# Reshaping a nanobody against a GntR-type protein

The target is an HTH gntR-type domain-containing protein, a member of a family best known for regulating bacterial transcription. The binding site spans helices and adjoining loops, where hydrophobic side chains sit among charged ones.

Target sequence: MVIQMVTWNDTQPIFIQIRQRIIDLILSGGVDGENPLPSVRQISAELAVNPLTVSKSYQSLVELGVVEKRRGLGMFLSKDARIILLKHERNKFLNEDWPRIHSQIKSLDLDLKDLLQGSLKNAPTKNGPSKKTSKNGKTSK

Starting nanobody: QLQLVESGGGLVQAGGSMRLSCAASRNSQFVEMGWHRQAPGKQRELVAKIYNKRIDYADSVKGRFTISRDNTKNTVYLQMNSLKVEDTAVYYCAAYDFLLRFDYWGQGTQVTVSS

Co-folded model of the target and the binder:
């Protein structure tokens, strides 16, 4: 039996982190509107978390209008799920993540133009011995 | 746990074709899938991967290899055409599970291209 180790961020509630994993799954395009999303029980078992915590994560996505519960069938993407979710995630990135990253770039005396050129030239790869997981070590997705 | 089973390897003449298959052991709609290979004495390298609607190929196989995915069978395929002796390697199926943020690997299938 292979034991998957899940690393949780101590600065955020676990239900928010589960929600982000569901969001990443939806944006990956691996789920369409024809098939259900992973069940509360499936996620609870796979991540070794309380089902109530998973339910809270799904409830937040229902309230956002991204997920709908179909009685007896499970959780499904809403009609406009990807549009709603992309808008929400773009706003979060632009208003919260990017300002923080930009401030760090300034604090570290990095040149943004060089970082952009480096990103095109030296983009991390998933291959090879330079890294076991090539994108910011093992934690990045 | 998700398990990956490769099939379709074997011996083929240079210039020939071969199709590899990788079946996931259960419903795996939540995964990115792809192929890596390791030639004798070399490091393992990405061959092709399929993620959402994005497909990526190694430069050495572009135009000769095609990756595809059957959404109904949890299976990914690698069609290899115009095979060269340097394509000889163990080919590994790989999958990334977004829920677990974990990589799964198959046991590999040998592809041998003879002149």
């Amino acid at each position: 039996m292979v034991i998957q180790m899940v690393t949780w961020n101590d600065t955020q509630p676990i239900f928010i982190q589960i929600r982000q994993r569901i969001i990443d799954l939806i944006l990956s395009g691996g789920v369409d509107g024809e098939n259900p999303l992973p069940s509360v029980r499936q996620i609870s078992a796979e991540l070794a978390v309380n089902p109530l915590t998973v339910s809270k994560s799904y409830q937040s996505l229902v309230e956002l209008g991204v997920v709908e519960k179909r009685r007896g069938l499970g959780m499904f993407l809403s009609k406009d799920a990807r549009i709603i979710l992309l808008k929400h995630e773009r706003n979060k990135f632009l208003n919260e993540d990017w300002p923080r990253i930009h401030s760090q770039i300034k604090s570290l005396d990095l040149d943004l133009k060089d970082l952009l050129q480096g990103s095109l030239k030296n983009a991390p790869t998933k291959n090879g011995p330079s890294k076991k997981t090539s994108k910011n070590g093992k934690t990045s997705k | 746990q998700l398990q990956l089973v490769e099939s379709g390897g074997g011996l083929v003449q240079a210039g020939g074709s071969m199709r590899l298959s990788c079946a996931a052991s259960r419903n795996s709609q939540f995964v990115e899938m792809g192929w890596h290979r390791q030639a004798p004495g070399k490091q393992r390298e990405l061959v092709a991967k399929i993620y959402n609607k994005r497909i990526d190929y190694a430069d050495s196989v572009k135009g000769r290899f095609t990756i595809s995915r059957d959404n109904t069978k949890n299976t990914v395929y690698l069609q290899m055409n115009s095979l060269k002796v340097e394509d000889t390697a163990v080919y590994y199926c790989a999958a990334y599970d977004f829920l677990l943020r974990f990589d799964y690997w198959g046991q590999g299938t040998q592809v041998t291209v003879s002149s």

All structures and binding effects here are computed, not measured. Each round makes replacements in the template, the best design so far. Replacements always refer to the nanobody, and they fall in its three binding loops, CDR1, CDR2 and CDR3.

## Round 1: L100D and R101D

In CDR3, L100 rests against target E46, while R101 forms a salt bridge with target D24 and lies along the positively charged target R21. With both aspartates installed, the binder is predicted to be inferior. No reliable pose emerges, but the new acids plausibly repel target E46 and D24.

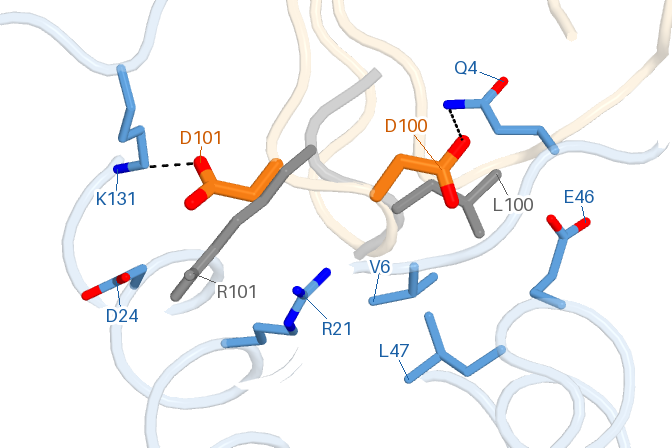
L100D and R101D, with old side chains in gray, new ones in orange and target residues, including R21, D24 and E46, in blue. Here and below, any dashes link polar atoms that lie close in one sampled model; the text goes by what most predictions agree on, which may be fewer bonds.

## Round 2: Y96R, L99D and L100D

Binder Y96 touches target K141, L99 makes a backbone hydrogen bond with target R21, and L100 meets target E46. For this variant, predicted affinity falls relative to the template. Its placement is uncertain, though trading two leucines for acids may sacrifice packing and add repulsion.

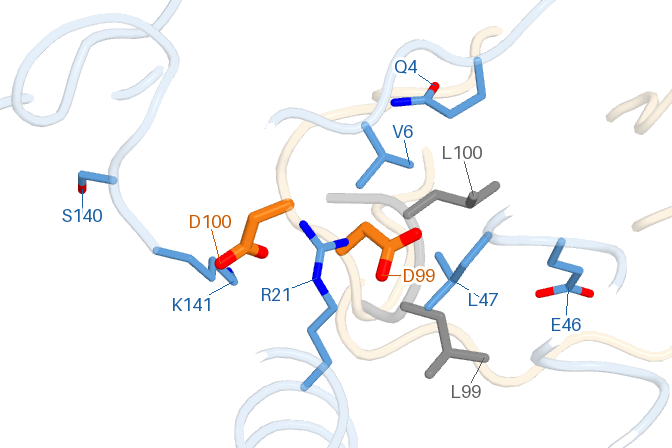
L99D and L100D, laid onto the template's pose near target R21, E46 and L47.

## Round 3: F30V, Y96W and F98D

The binder's F30 and F98 share target L25, with F30 also reaching target P38 and F98 reaching target S28. Y96 touches target K141. The predicted call on this trio: it reduces binding. There is no dependable pose to inspect, but losing both rings around target L25 is a reasonable suspect.

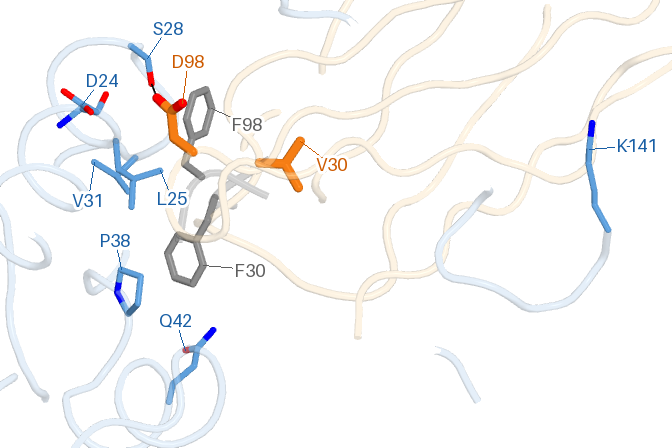
F30V and F98D beside target D24, L25, S28 and P38.

## Round 4: R101N

Here the arginine that pairs with target D24 changes alone. The R101N variant is predicted to bind worse, and the starting design remains the template. The new contacts cannot be assigned with confidence. Since even a neutral replacement hurts, arginine's salt bridge and packing probably outweigh its repulsion from target R21.

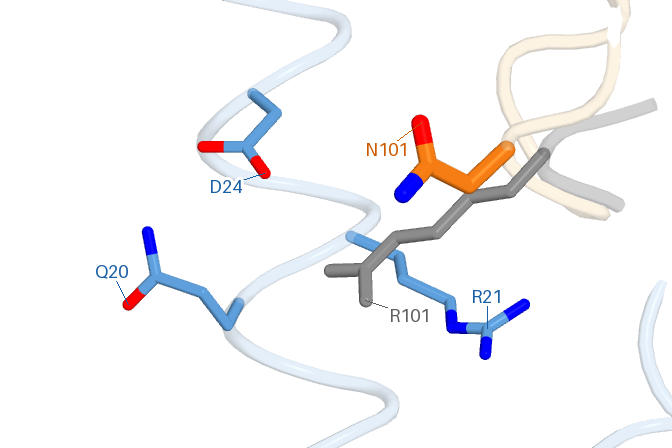
R101N with target Q20, R21 and D24.

## Round 5: F30Y

In CDR1, F30 lies against target L25 and P38. With tyrosine installed, the binder is expected to be superior, and it becomes the template.

Y30 packs against target P36, L37 and P38 and hydrogen-bonds to the backbone of the first two. The pose shifts, bringing hydrogen bonds from binder Y51 to target S28 and from binder N52 to target D32. The benefit may therefore depend on this particular CDR2 as much as on the added hydroxyl.

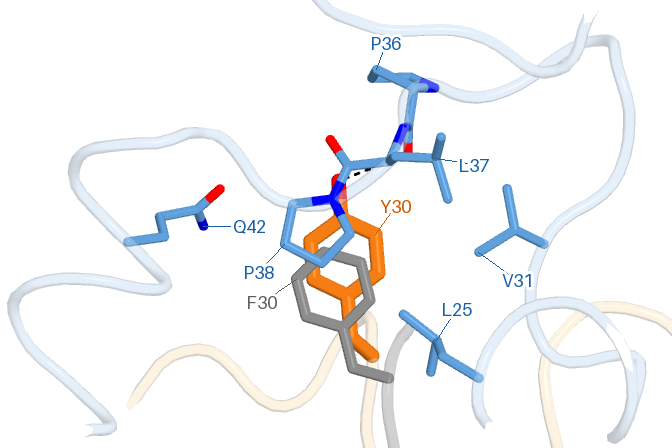
F30Y among target L25, P36, L37 and P38.

## Round 6: V31I and D97N

Binder V31 has no lasting target contact, while D97 sits near another acid, target E46. For this variant, computed affinity rises, and both replacements carry forward.

N97 hydrogen-bonds to target E46, whereas I31 still lacks a steady partner. In the shifted pose, Y30 also bonds to target E46 and gives up its bond to target P36. Turning repulsion into a hydrogen bond is the likeliest explanation, although neither replacement is tested alone.

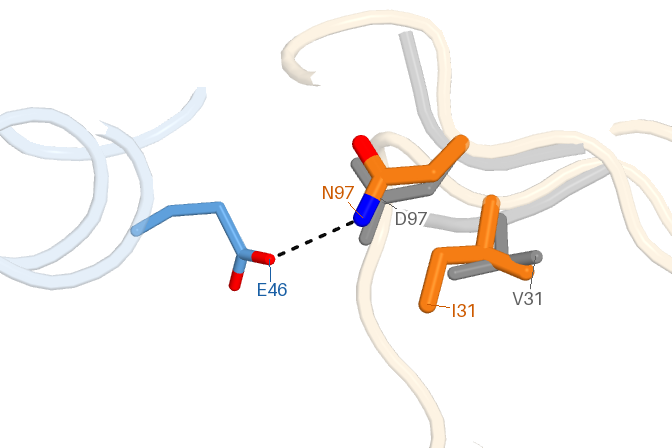
D97N and V31I with target E46, the old binder laid onto the new pose.

## Round 7: L100A

Binder L100 leans on target E46. The predicted call on alanine: it does little to binding, so the template stays.

A100 only grazes target V6, R21, E46 and L47. As the binder shifts, its F102 picks up target M5 and V6 while some CDR2 packing disappears. Leucine's bulk seems dispensable here.

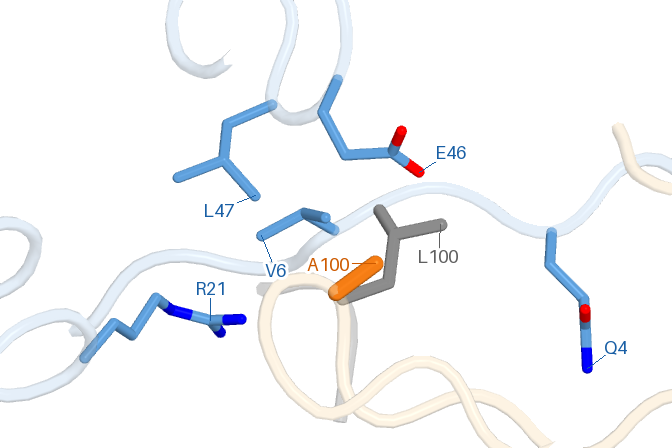
L100A near target V6, R21, E46 and L47.

## Round 8: N52Y, L99W and R101E

Binder N52 touches target G30, L99 nestles among target I43, E46 and L47, and R101 pairs with target D24. This variant is predicted to bind far worse.

Without a trustworthy pose, the reasons are tentative. Glutamate may repel target D24, and tryptophan may be too large for leucine's space.

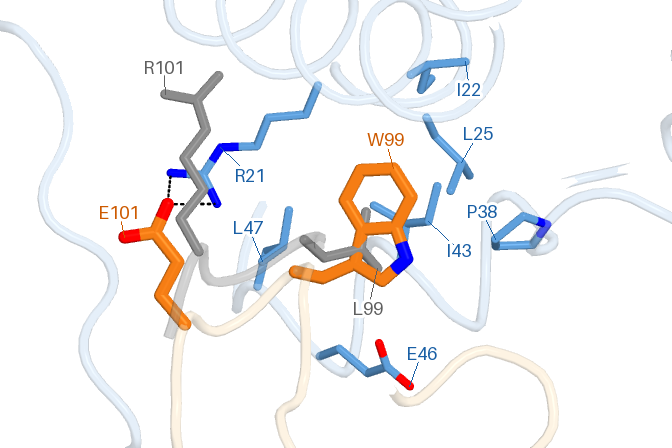
L99W and R101E with target R21, I43, E46 and L47.

## Round 9: K53N

In CDR2, K53 forms a salt bridge with target D32. With asparagine installed, the binder is modelled as roughly equivalent, and the template keeps lysine. N53 hydrogen-bonds to the same aspartate, which may compensate for the lost charge pair.

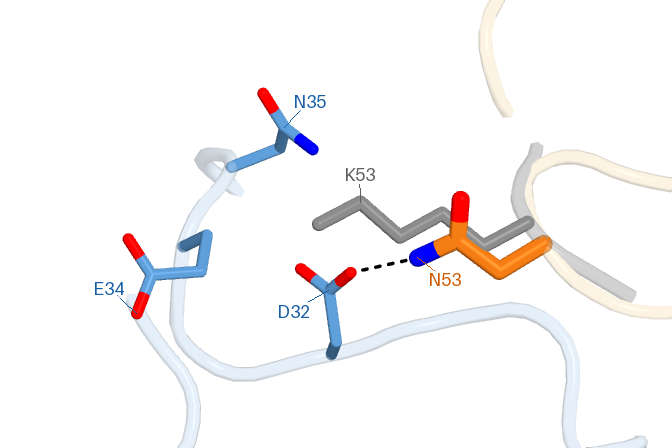
K53N beside target D32, E34 and N35.

## Round 10: F98W, R101P and F102G

Binder F98 covers target L25 and S28, R101 engages target R21 and D24, and F102 touches target Q4. For this variant, predicted affinity falls steeply.

W98 keeps the same partners, but P101 merely brushes target R21 and G102 has no stable contact. The pose shifts, and binder K53 loses its salt bridge to target D32. Removing the arginine is probably costly again, and proline and glycine may also disturb the loop's shape.

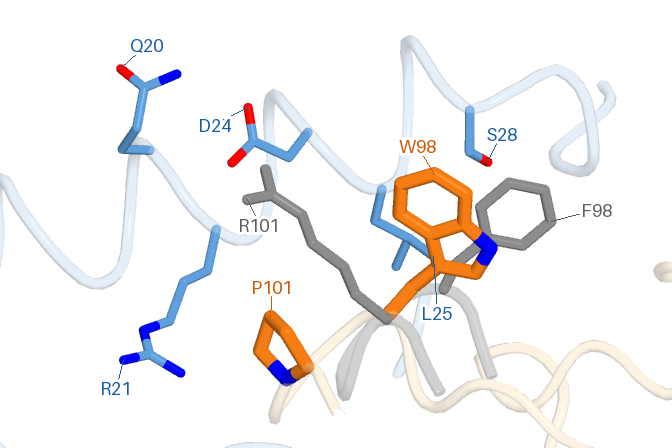
F98W and R101P against target R21, D24, L25 and S28.

## Round 11: R54G

Binder R54 rests on target G29. The predicted call on glycine: binding is essentially unchanged, and the template stands.

G54 skims target G29 and G30, while a shift lets the backbones of binder K53 and target G30 form a hydrogen bond. The long side chain apparently contributes little that the loop cannot replace.

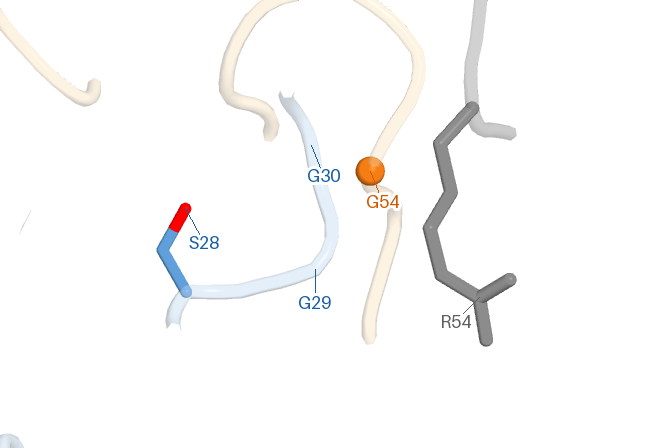
R54G near target S28, G29 and G30.

## Round 12: Y30F, Y51I and F102R

Binder Y30 contacts target L25, P38 and E46, hydrogen-bonding to the last. Y51 spreads over target L25, S28, G30 and V31, and F102 touches target Q4. This variant is predicted to bind better, and all three replacements enter the template.

F30 retains the packing without the hydrogen bond, I51 touches only target G30, and R102 scarcely reaches target M5. In the shifted pose, binder N52 bonds to target D32 and F98 gains target D24, though R54 approaches the like-charged target R82. Better overall seating may be responsible, as the replaced residues' own contacts do not explain the gain.

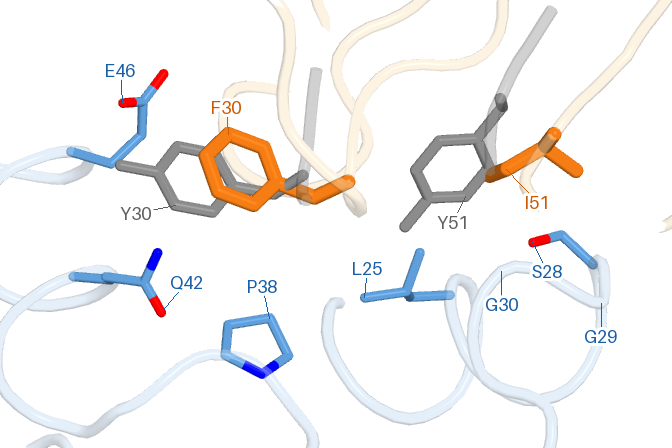
Y30F and Y51I with target L25, S28, G30, P38 and E46.

## Round 13: F30Y

Binder F30 now sits against target L25, P38 and E46. With tyrosine reinstalled, the binder is expected to be about equivalent, so phenylalanine stays.

Y30 keeps those partners and adds a hydrogen bond to target E46. Set beside round 5, this suggests that the hydroxyl's value depends on the surrounding interface.

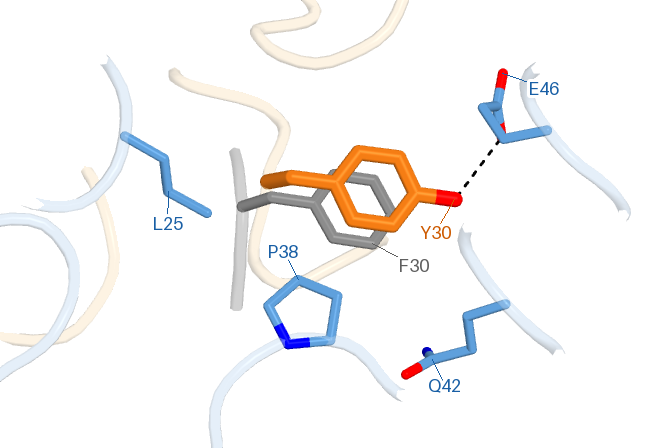
F30Y beside target L25, P38, Q42 and E46.

## Round 14: F30M and R54H

Binder F30 contacts target L25, P38 and E46, while R54 lies near target R82. For this variant, modelled affinity falls.

H54 settles on target G29, and M30 keeps target L25 and P38 but loses E46. Binder Q29 also loses its hold on target P36 and P38. Flexible methionine may support CDR1 less well than a ring does, though the histidine could share the blame.

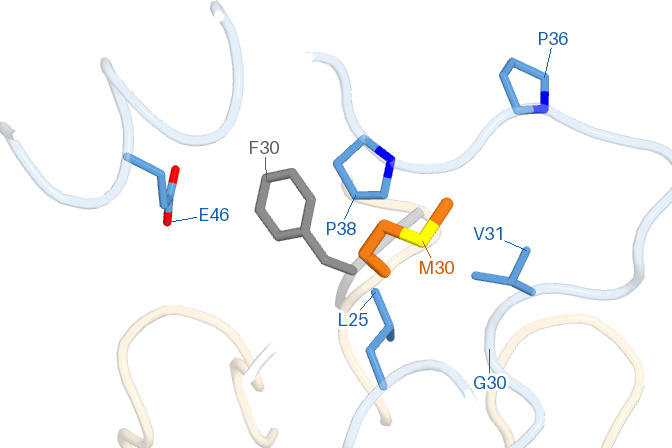
F30M among target L25, P36, P38 and E46.

## Round 15: K53N, R54G and N97Y

Binder K53 forms salt bridges with target D32 and E34, R54 sits near target R82, and N97 hydrogen-bonds to target E46. The predicted call on this combination: it greatly reduces binding.

Y97 still bonds to target E46 and now packs against it, but N53 and G54 find no steady partners. The pose shifts, pulling binder F30 off target L25 and P38. Tyrosine's bulk is a plausible cause, since K53N and R54G are each tolerated alone, albeit in an earlier template.

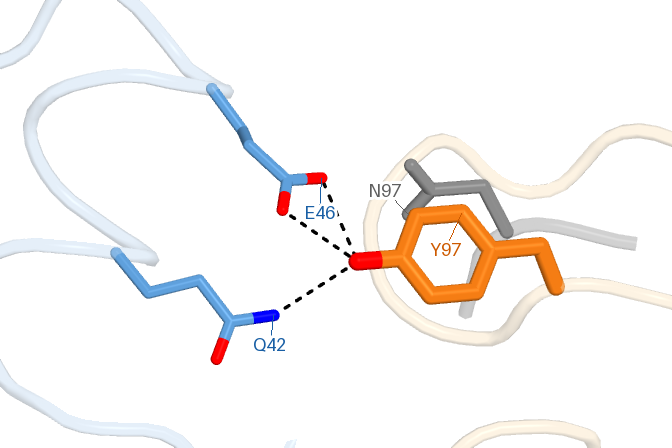
N97Y with target Q42 and E46.

## The final design: V31I, Y51I, D97N and F102R

The round 12 variant ranks best overall. It has a confidently modelled interface and is predicted to bind far better than the start. Position 30 ends as it begins, with phenylalanine.

Final sequence: QLQLVESGGGLVQAGGSMRLSCAASRNSQFIEMGWHRQAPGKQRELVAKIINKRIDYADSVKGRFTISRDNTKNTVYLQMNSLKVEDTAVYYCAAYNFLLRRDYWGQGTQVTVSS

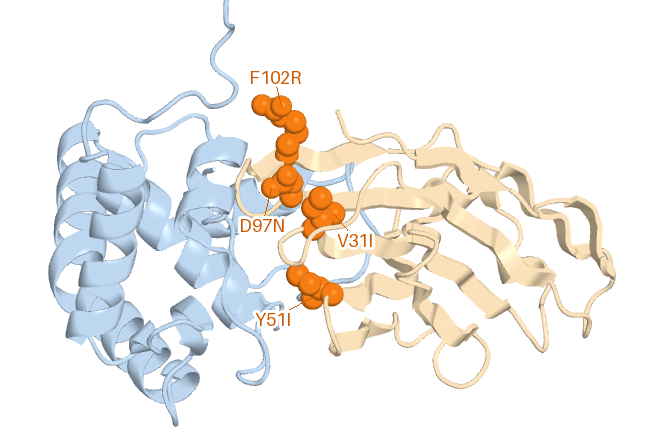
The whole final complex, with the target in pale blue, the binder in pale orange and side chains that differ from the start as orange spheres.

## What this target wants

The predictions favor an aromatic ring at binder position 30, against target L25 and P38, with phenylalanine and tyrosine about equal in the final setting. They also favor arginine at 101, facing target D24, and appear to prefer a small, neutral hydrogen-bonding residue at 97, facing target E46.

The best design keeps hydrophobic packing from F98 onto target L25 and from L99 onto target I43 and L47, although neither position is varied alone. Its polar N52 and K53 suit the acidic target loop around D32. Binder positions 54 and 100 look more forgiving, each accepting a much smaller residue at no clear predicted cost.

The predictions argue against losing R101. With less certainty, because the replacements come in groups, they also discourage acids across binder positions 97 to 101, bulky rings at 97 or 99, and nonaromatic residues at 30.